A surface that mixes small nonpolar side chains with exposed backbone and a few charges poses a chemical problem: a binder must cover the greasy parts while replacing the hydrogen bonds that the polar parts make with water. Here that surface belongs to a low molecular weight protein arginine phosphatase from Cyanobacteriota, and the binder is a helical miniprotein of 72 residues. All structures and changes in binding described here are computed, and none is measured.

Target: MKILFVCDGNICRSPTAATFFCSILENGSIEVRSAGIYASEGQPMINKMQQTLAEYGFSVEHCSQKISSENLAWADLIFTMTRPQKFLLISMVPAIADKVYTIQEYIGHPAQDIPVPHGETLQAYRQCAEFIQRSCVLLYRELCQAGCDRNK

Starting binder: SYISARLLRRINLLSYEVLEIQLEKSSIETLERRLRRLIRNRGRAGSEQMREIYEDMIEAYERAIAAKRAAQ

Computed backbone of the complex, before any changes:
Amino acid sequence: MKILFVCDGNICRSPTAATFFCSILENGSIEVRSAGIYASEGQPMINKMQQTLAEYGFSVEHCSQKISSENLAWADLIFTMTRPQKFLLISMVPAIADKVYTIQEYIGHPAQDIPVPHGETLQAYRQCAEFIQRSCVLLYRELCQAGCDRNK
Amino acid sequence: SYISARLLRRINLLSYEVLEIQLEKSSIETLERRLRRLIRNRGRAGSEQMREIYEDMIEAYERAIAAKRAAQ
């Protein structure tokens, strides 16, 4: 199973989601990437989010990438941080409409989004990361129940 | 071609490239699973624009499945 996490710039929320989701995988059957709708190529994660993930024990070497035919076709499921991102992505690329969801709708909270950090403080980034981490745990549970049905 | 005239006018090169990969390289089983997702997502669509997108994609998947079955 191949999962693509998507946000706007691929320097904050989506690479954080990819990092946390990878950290809870038990085997190599799930592959994870991230991309941004408006990303510049090759940008590192925002410094405050790097610091926040270091508090979790992660040293993340990240280079941002923009959505492309390669990464969109590669994905079996695509998870956006917000409902506006889902709508924009499907409108831009109708071909992927069957496989795009927000993280929150997939875990049963269709009226919720994962917003950017509420300000520029490290604490704002910690709150954003904590929300993403909890969401990734619930997302993994949903994938294992609904379609990760690998009878190993 | 599995693509309707309405979808063809809407679709850009990026979307066309992805669609071609997905329809040509997928098994009938995979296409049927994705079609079921499209139908479910159409039922939950929050706008007429989104509903039209899901409808166009449903038609494309139905045509591709029929073509692959006919070729077996």
């Amino acid at each position: 199973m191949k999962i693509l996490f998507v946000c706007d710039g691929n320097i904050c929320r989506s690479p954080t989601a990819a990092t946390f989701f990878c950290s809870i995988l038990e085997n190599g059957s799930i592959e994870v990437r991230s991309a941004g709708i408006y990303a510049s190529e090759g940008q590192p994660m925002i410094n405050k989010m790097q610091q926040t993930l270091a508090e979790y024990g992660f040293s993340v070497e990240h280079c941002s990438q923009k959505i492309s035919s390669e990464n969109l076709a590669w994905a079996d499921l695509i998870f956006t941080m917000t409902r506006p991102q889902k709508f924009l992505l499907i409108s831009m690329v109708p071909a992927i409409a069957d496989k795009v969801y927000t993280i929150q709708e997939y875990i049963g909270h269709p009226a919720q989004d994962i917003p950017v950090p509420h300000g520029e403080t490290l604490q704002a980034y910690r709150q954003c990361a904590e929300f993403i981490q909890r969401s990734c745990v619930l997302l993994y549970r949903e994938l294992c129940q609904a379609g990760c049905d690998r009878n190993k | 071609s599995y693509i309707s005239a309405r979808l063809l006018r809407r679709i850009n090169l990026l979307s066309y490239e992805v669609l071609e990969i997905q329809l040509e390289k997928s098994s009938i089983e995979t296409l049927e699973r994705r079609l079921r997702r499209l139908i479910r997502n159409r039922g939950r669509a929050g706008s007429e624009q989104m509903r039209e997108i899901y409808e166009d994609m449903i038609e494309a998947y139905e045509r591709a499945i029929a073509a692959k079955r006919a070729a077996q």

Each design is made from, and compared with, the best one so far, called the parent. Substitutions are always in the binder.

Binder L38, in helix 3, rests against target A97 and D98. What is the effect of L38W on binding?

Prediction: Binding suffers badly, and the parent stays. W38 keeps both contacts and adds target A95, but binder V18 loses A95 and binder M50 loses target F87. The bulky indole probably disturbs the fit of the neighbouring helices.

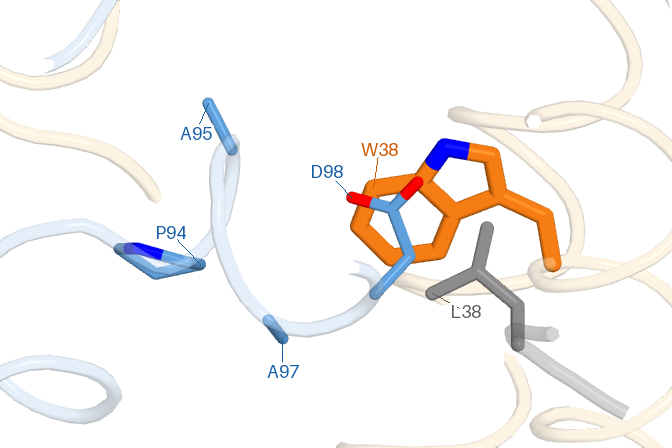
L38W beside target P94, A95, A97 and D98, with the old side chain gray, the new one orange and target residues blue. Each close-up shows one of several predicted models, with close polar atoms joined by dashes; some don't hold up in repeat predictions, and the text doesn't count them.

Binder S15, in helix 2, touches target V93 and hydrogen bonds to the backbone of target A95. What happens to affinity when S15A is introduced?

Prediction: Affinity falls, so the substitution is dropped. A15 still touches V93 but has no hydroxyl for the hydrogen bond, a loss that this design apparently does not offset.

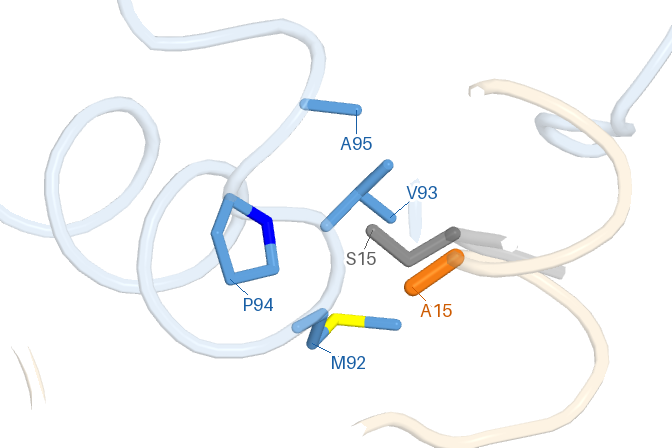
S15A with target M92, V93, P94 and A95.

Binder N41, in helix 3, lies against target Y101. How does N41Y alter recognition of the target?

Prediction: Recognition worsens, and N41 remains. Y41 meets target A97 and D98 and hydrogen bonds to the A97 backbone, but leaves Y101, while binder M50 loses target F87 and I90. Accommodating the rigid ring may cost more than it brings.

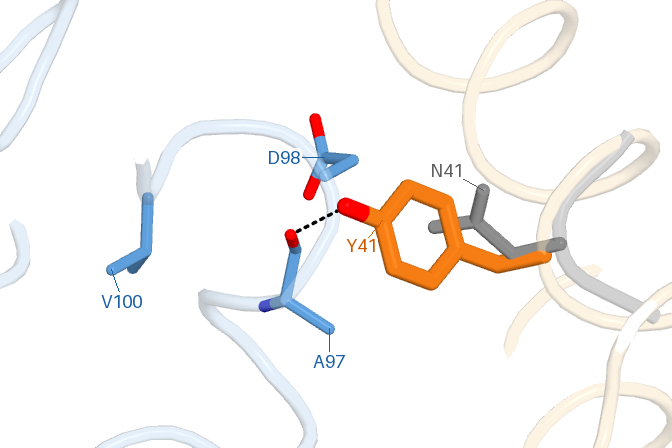
N41Y near target A97, D98 and V100, with the old binder laid onto the new pose.

Binder I21, in helix 2, contacts target A73. Does I21A strengthen binding?

Prediction: No, binding gets much weaker, and the parent is kept. A21 has no lasting target contact, and binder L14 comes away from target S68, S69 and V93. A lone methyl group seems too little to keep this helix seated.

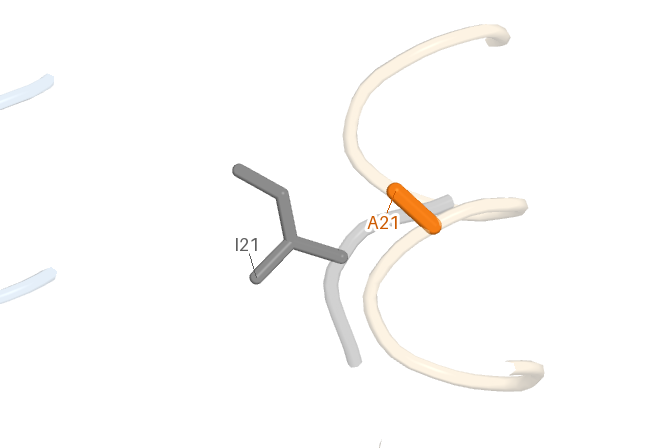
I21A, with the old binder overlaid on the new pose and no target residue near enough to draw.

Binder Q49, in helix 4, leans on target F87. Suppose Q49N were introduced: what would happen to binding?

Prediction: It would probably weaken, so Q49 stays. N49 makes no stable contact, and neighbouring binder M50 also loses F87. The amide is unchanged, which suggests that the missing methylene is needed for reach.

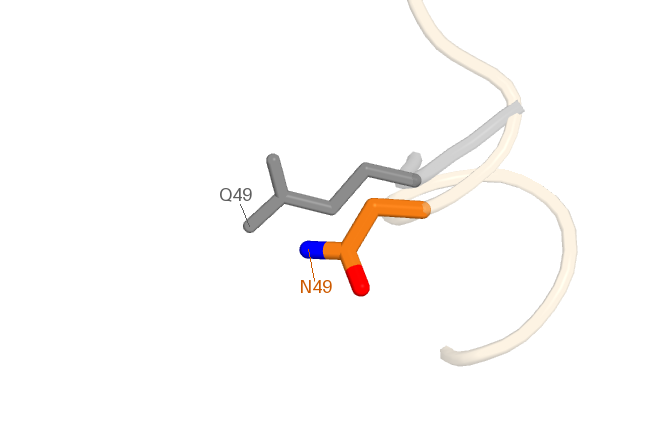
Q49N, with the old binder overlaid on the new pose and no target residue within drawing range.

Binder E17, in helix 2, hydrogen bonds to target S69. How would the effect of E17D be characterised?

Prediction: Binding is essentially unaltered, and the parent is retained. The shorter D17 only grazes S69, so that hydrogen bond appears to be worth little, perhaps because water can replace it.

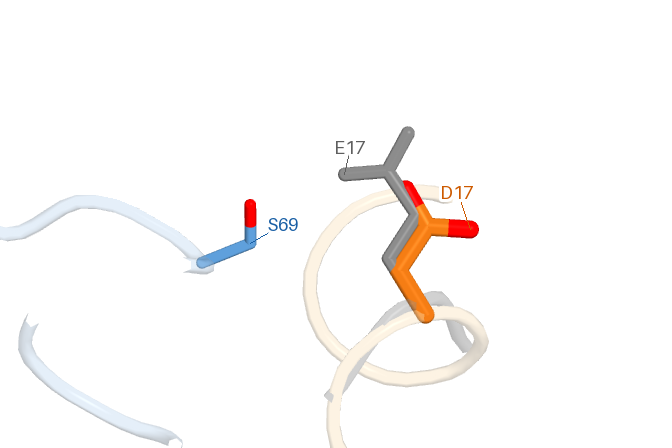
E17D beside target S69.

Binder R34, in helix 3, lies against target D98 and forms a salt bridge with it, close to the like charge of target K99. What happens to affinity with R34E?

Prediction: Affinity falls sharply, and R34 is kept. The complex cannot be modelled with confidence, so no new contacts can be assigned. Replacing the salt bridge with repulsion from D98 plausibly outweighs any attraction to K99.

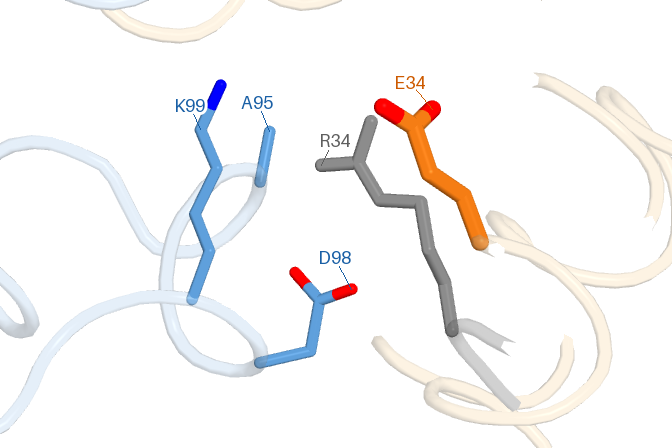
R34E with target A95, D98 and K99.

Binder Q22 hydrogen bonds to target K99 and the target A95 backbone, binder R40 brushes target Y101, and binder Y54 rests on target A97. How do Q22F, R40K and Y54F together alter recognition?

Prediction: Recognition is about as good as before, and none of the three is adopted. The binder sits differently, with F22 on target P94, F54 on target P84 and L88, and K40 without a lasting partner. New nonpolar contacts may offset the lost hydrogen bonds, but this does not show that any one substitution is harmless in the original pose.

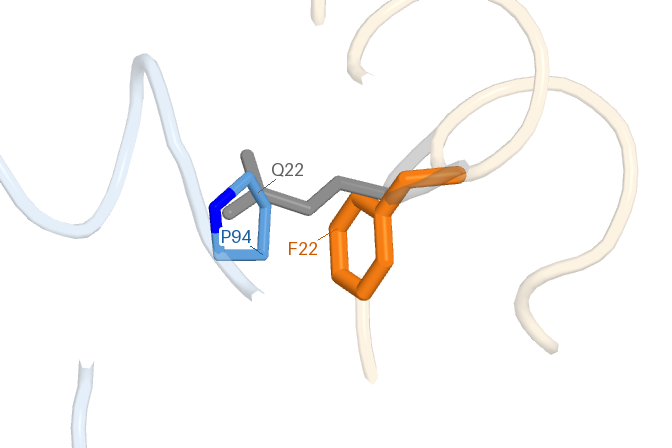
Q22F beside target P94, with the old binder laid onto the new pose.

Binder Y54, in helix 4, covers target A97. Does Y54A strengthen binding?

Prediction: No, binding gets weaker, and the parent stands. A54 no longer holds any target contact, and binder L38 loses A97 as well. The ring probably helps helices 3 and 4 close around that small side chain.

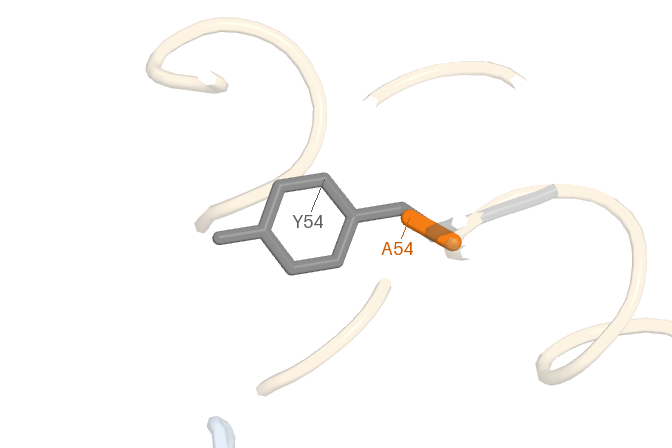
Y54A, with the old binder overlaid on the new pose and no target residue close enough to show.

Binder I21 sits against target A73. Suppose I21V were introduced: what would binding do?

Prediction: It would likely improve, and this design becomes the parent. V21 makes only glancing contact with A73, so the contacts do not explain the gain. Given the result with alanine, the position may suit a branched side chain slightly smaller than isoleucine.

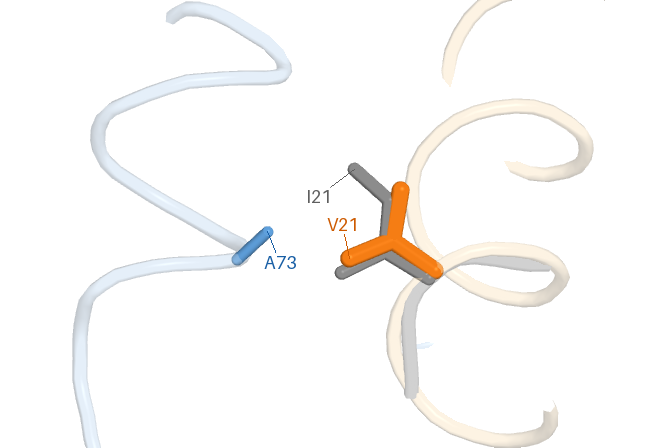
I21V beside target A73.

Binder R34 pairs with target D98, near target K99. What effect does R34Y have on binding?

Prediction: Binding suffers, and the parent carrying V21 stays. The pose changes, placing Y34 against target I90, S91 and P94. Since both glutamate and uncharged tyrosine fare worse than arginine, the salt bridge probably helps to set the binder's orientation.

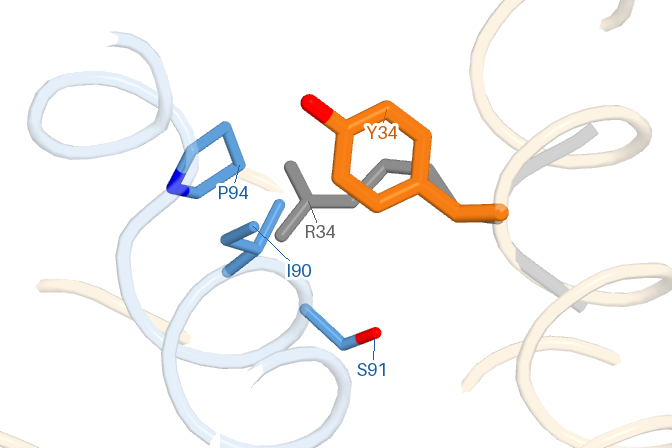
R34Y with target I90, S91 and P94, the old binder laid onto the new pose.

In the current parent, binder N41 hydrogen bonds to the backbone of target A97. What happens to affinity when N41K is introduced?

Prediction: Affinity rises, and K41 joins V21 in a new parent. The lysine lies along target A97, D98 and Y101 and hydrogen bonds to the backbone of target V100. Unlike tyrosine, its flexible chain can presumably follow this surface, while bringing positive charge near acidic D98.

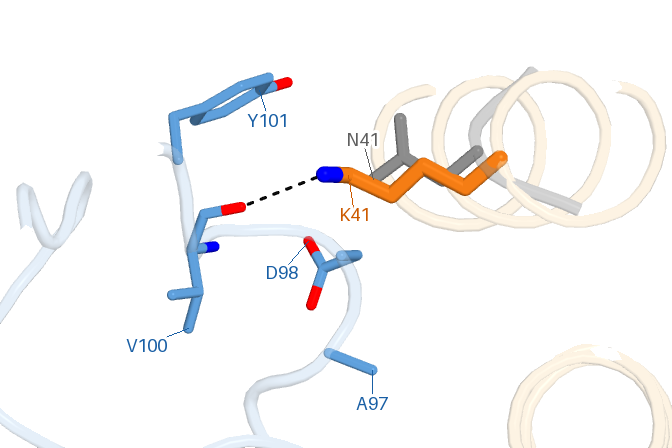
N41K among target A97, D98, V100 and Y101.

Binder L19 touches target A95, binder R40 now grazes target K152, and binder Q49 now hydrogen bonds to target S91. How do L19F, R40E and Q49N together alter recognition?

Prediction: Recognition worsens greatly, and all three are discarded. F19 keeps A95, but neither E40 nor N49 holds a target contact, and binder M50 loses target F87. Q49N is unfavourable alone in an earlier parent and may contribute, though the shares cannot be separated here.

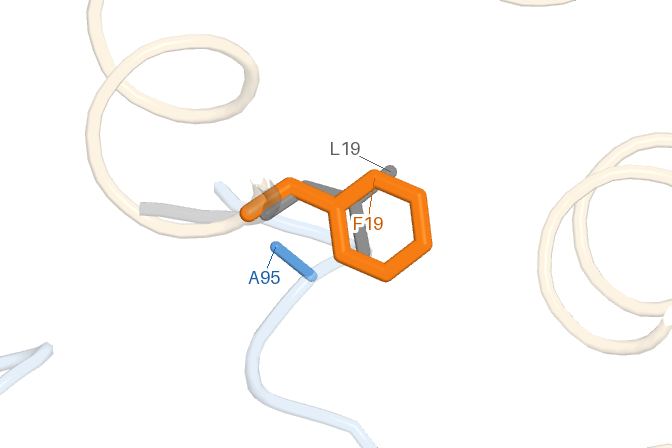
L19F beside target A95.

Binder A5, in helix 1, has no regular contact with the target. Does A5P strengthen binding?

Prediction: No, binding stays about the same, and A5 remains. P5 is also off the interface, and contacts elsewhere are both gained and lost. Proline usually disrupts helices, but may be tolerated this near the start of the chain.

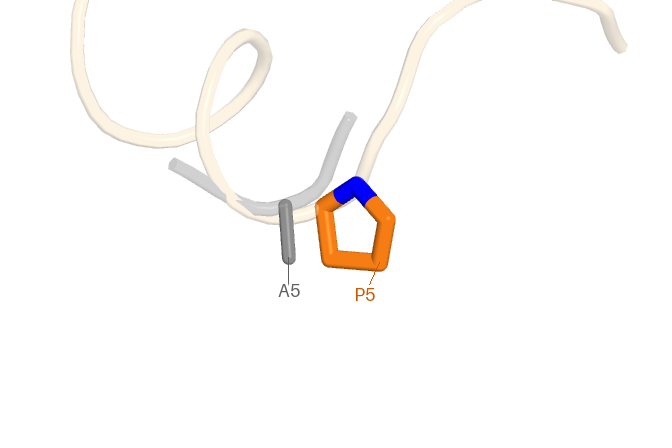
A5P, with no target residue near enough to draw.

Binder V18, in helix 2, nestles among target S69, A73 and A95. Suppose V18A were introduced: what would happen to binding?

Prediction: It would probably weaken a great deal, so V18 is kept. A18 holds none of those contacts, and binder N12 and S15 lose their hydrogen bonds to the backbone of target M92 and A95, respectively. Valine's two methyl groups appear to anchor this whole stretch.

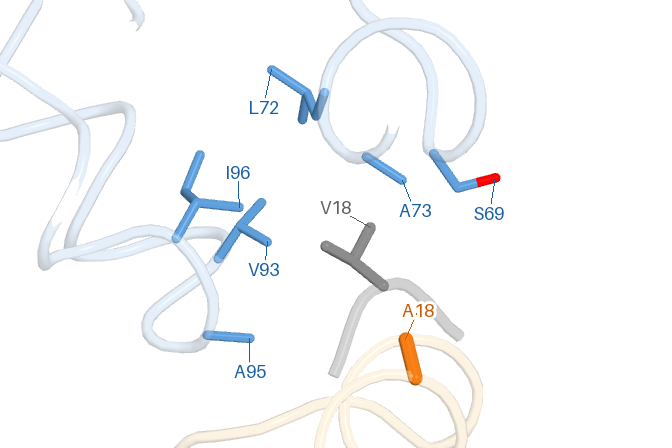
V18A with target S69, L72, A73, V93, A95 and I96.

Binder Q22, in helix 2, hydrogen bonds to both target K99 and the target A95 backbone. What is the effect of Q22L?

Prediction: Binding suffers severely, and the parent is unchanged. L22 scarcely reaches either residue and cannot hydrogen bond through its side chain. In this pose, both polar groups are probably left without a good partner.

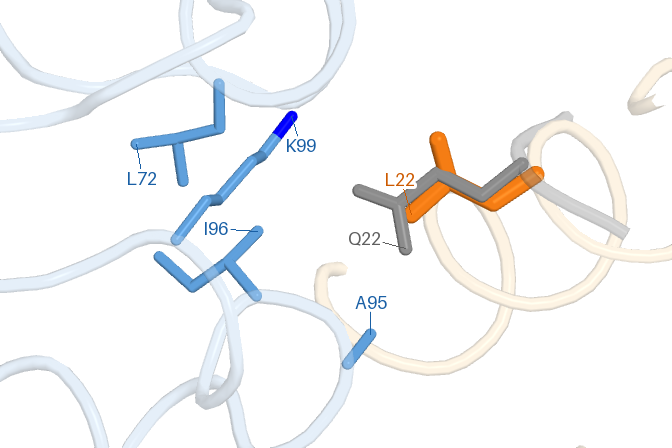
Q22L near target L72, A95, I96 and K99.

The same binder Q22 links target A95 and K99. What happens to affinity with Q22E?

Prediction: Affinity falls, though less than with leucine, and Q22 stays. E22 forms a salt bridge with K99 and touches target A73, but loses the A95 hydrogen bond. A carboxylate cannot donate to a backbone carbonyl, so glutamine's ability to both donate and accept likely matters here.

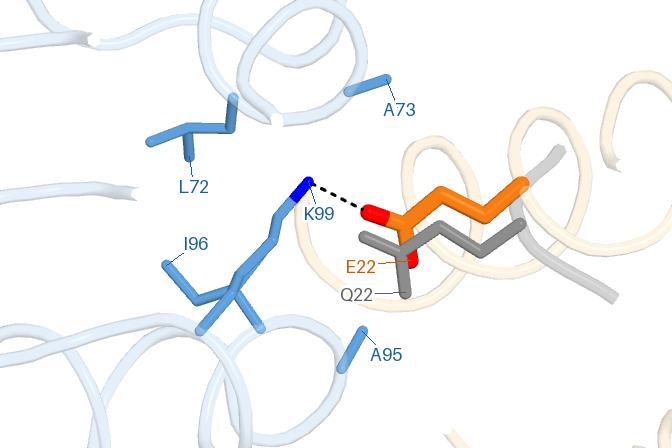
Q22E near target L72, A73, A95, I96 and K99.

Binder L14 contacts target S69 and V93, binder S15 touches V93 and hydrogen bonds to the target A95 backbone, and binder R44 has no lasting target contact. How do L14M, S15A and R44K together alter recognition?

Prediction: Recognition improves, and all three are carried forward. M14 lies against target S68 and V93, A15 keeps V93 without the hydrogen bond, and K44 stays off the interface. Binder E17 regains its hydrogen bond to S69. Flexible methionine might let helix 2 settle better, but no single substitution can be credited, and S15A alone is unfavourable in the starting binder.

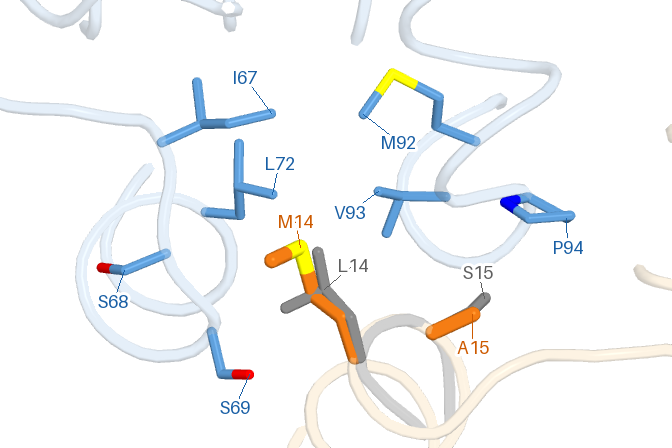
L14M and S15A with target I67, S68, S69, L72, M92, V93 and P94.

This design is the best overall. It carries L14M, S15A, I21V, N41K and R44K, has a confidently modelled interface, and is predicted to bind far better than the starting binder.

Final binder: SYISARLLRRINLMAYEVLEVQLEKSSIETLERRLRRLIRKRGKAGSEQMREIYEDMIEAYERAIAAKRAAQ

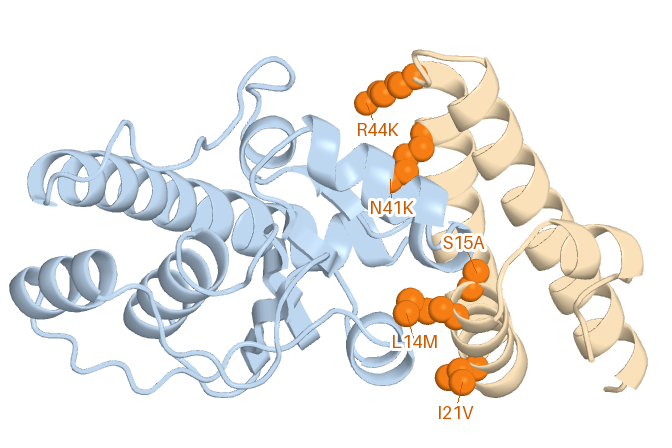
The final complex, with the target pale blue, the binder pale orange and side chains that differ from the start as orange spheres.

What, then, does this target want from a binder? The predictions favour closely sized nonpolar side chains over the patch around target A73 and V93 to A97: valine at binder positions 18 and 21, leucine at 38 and a ring at 54. Binder M50, I53 and M57 extend the modelled cover over target F87, I90 and P94, although they are not varied.

Among the polar positions, the predictions favour glutamine at binder position 22, to serve both the target A95 backbone and K99, and glutamine's reach at 49. Around target D98 they favour long, positive side chains: arginine at binder position 34 and lysine at 41, alongside the untested salt bridge from binder R37. Binder M14, A15 and K44 are supported only as a set, while positions 5 and 17 tolerate the substitutions tried.

The changes predicted to weaken binding, and so best avoided, are alanine at binder positions 18, 21 or 54, bulky rings at 38 or 41, loss of the positive charge at 34, a shorter amide at 49, and leucine or glutamate at 22.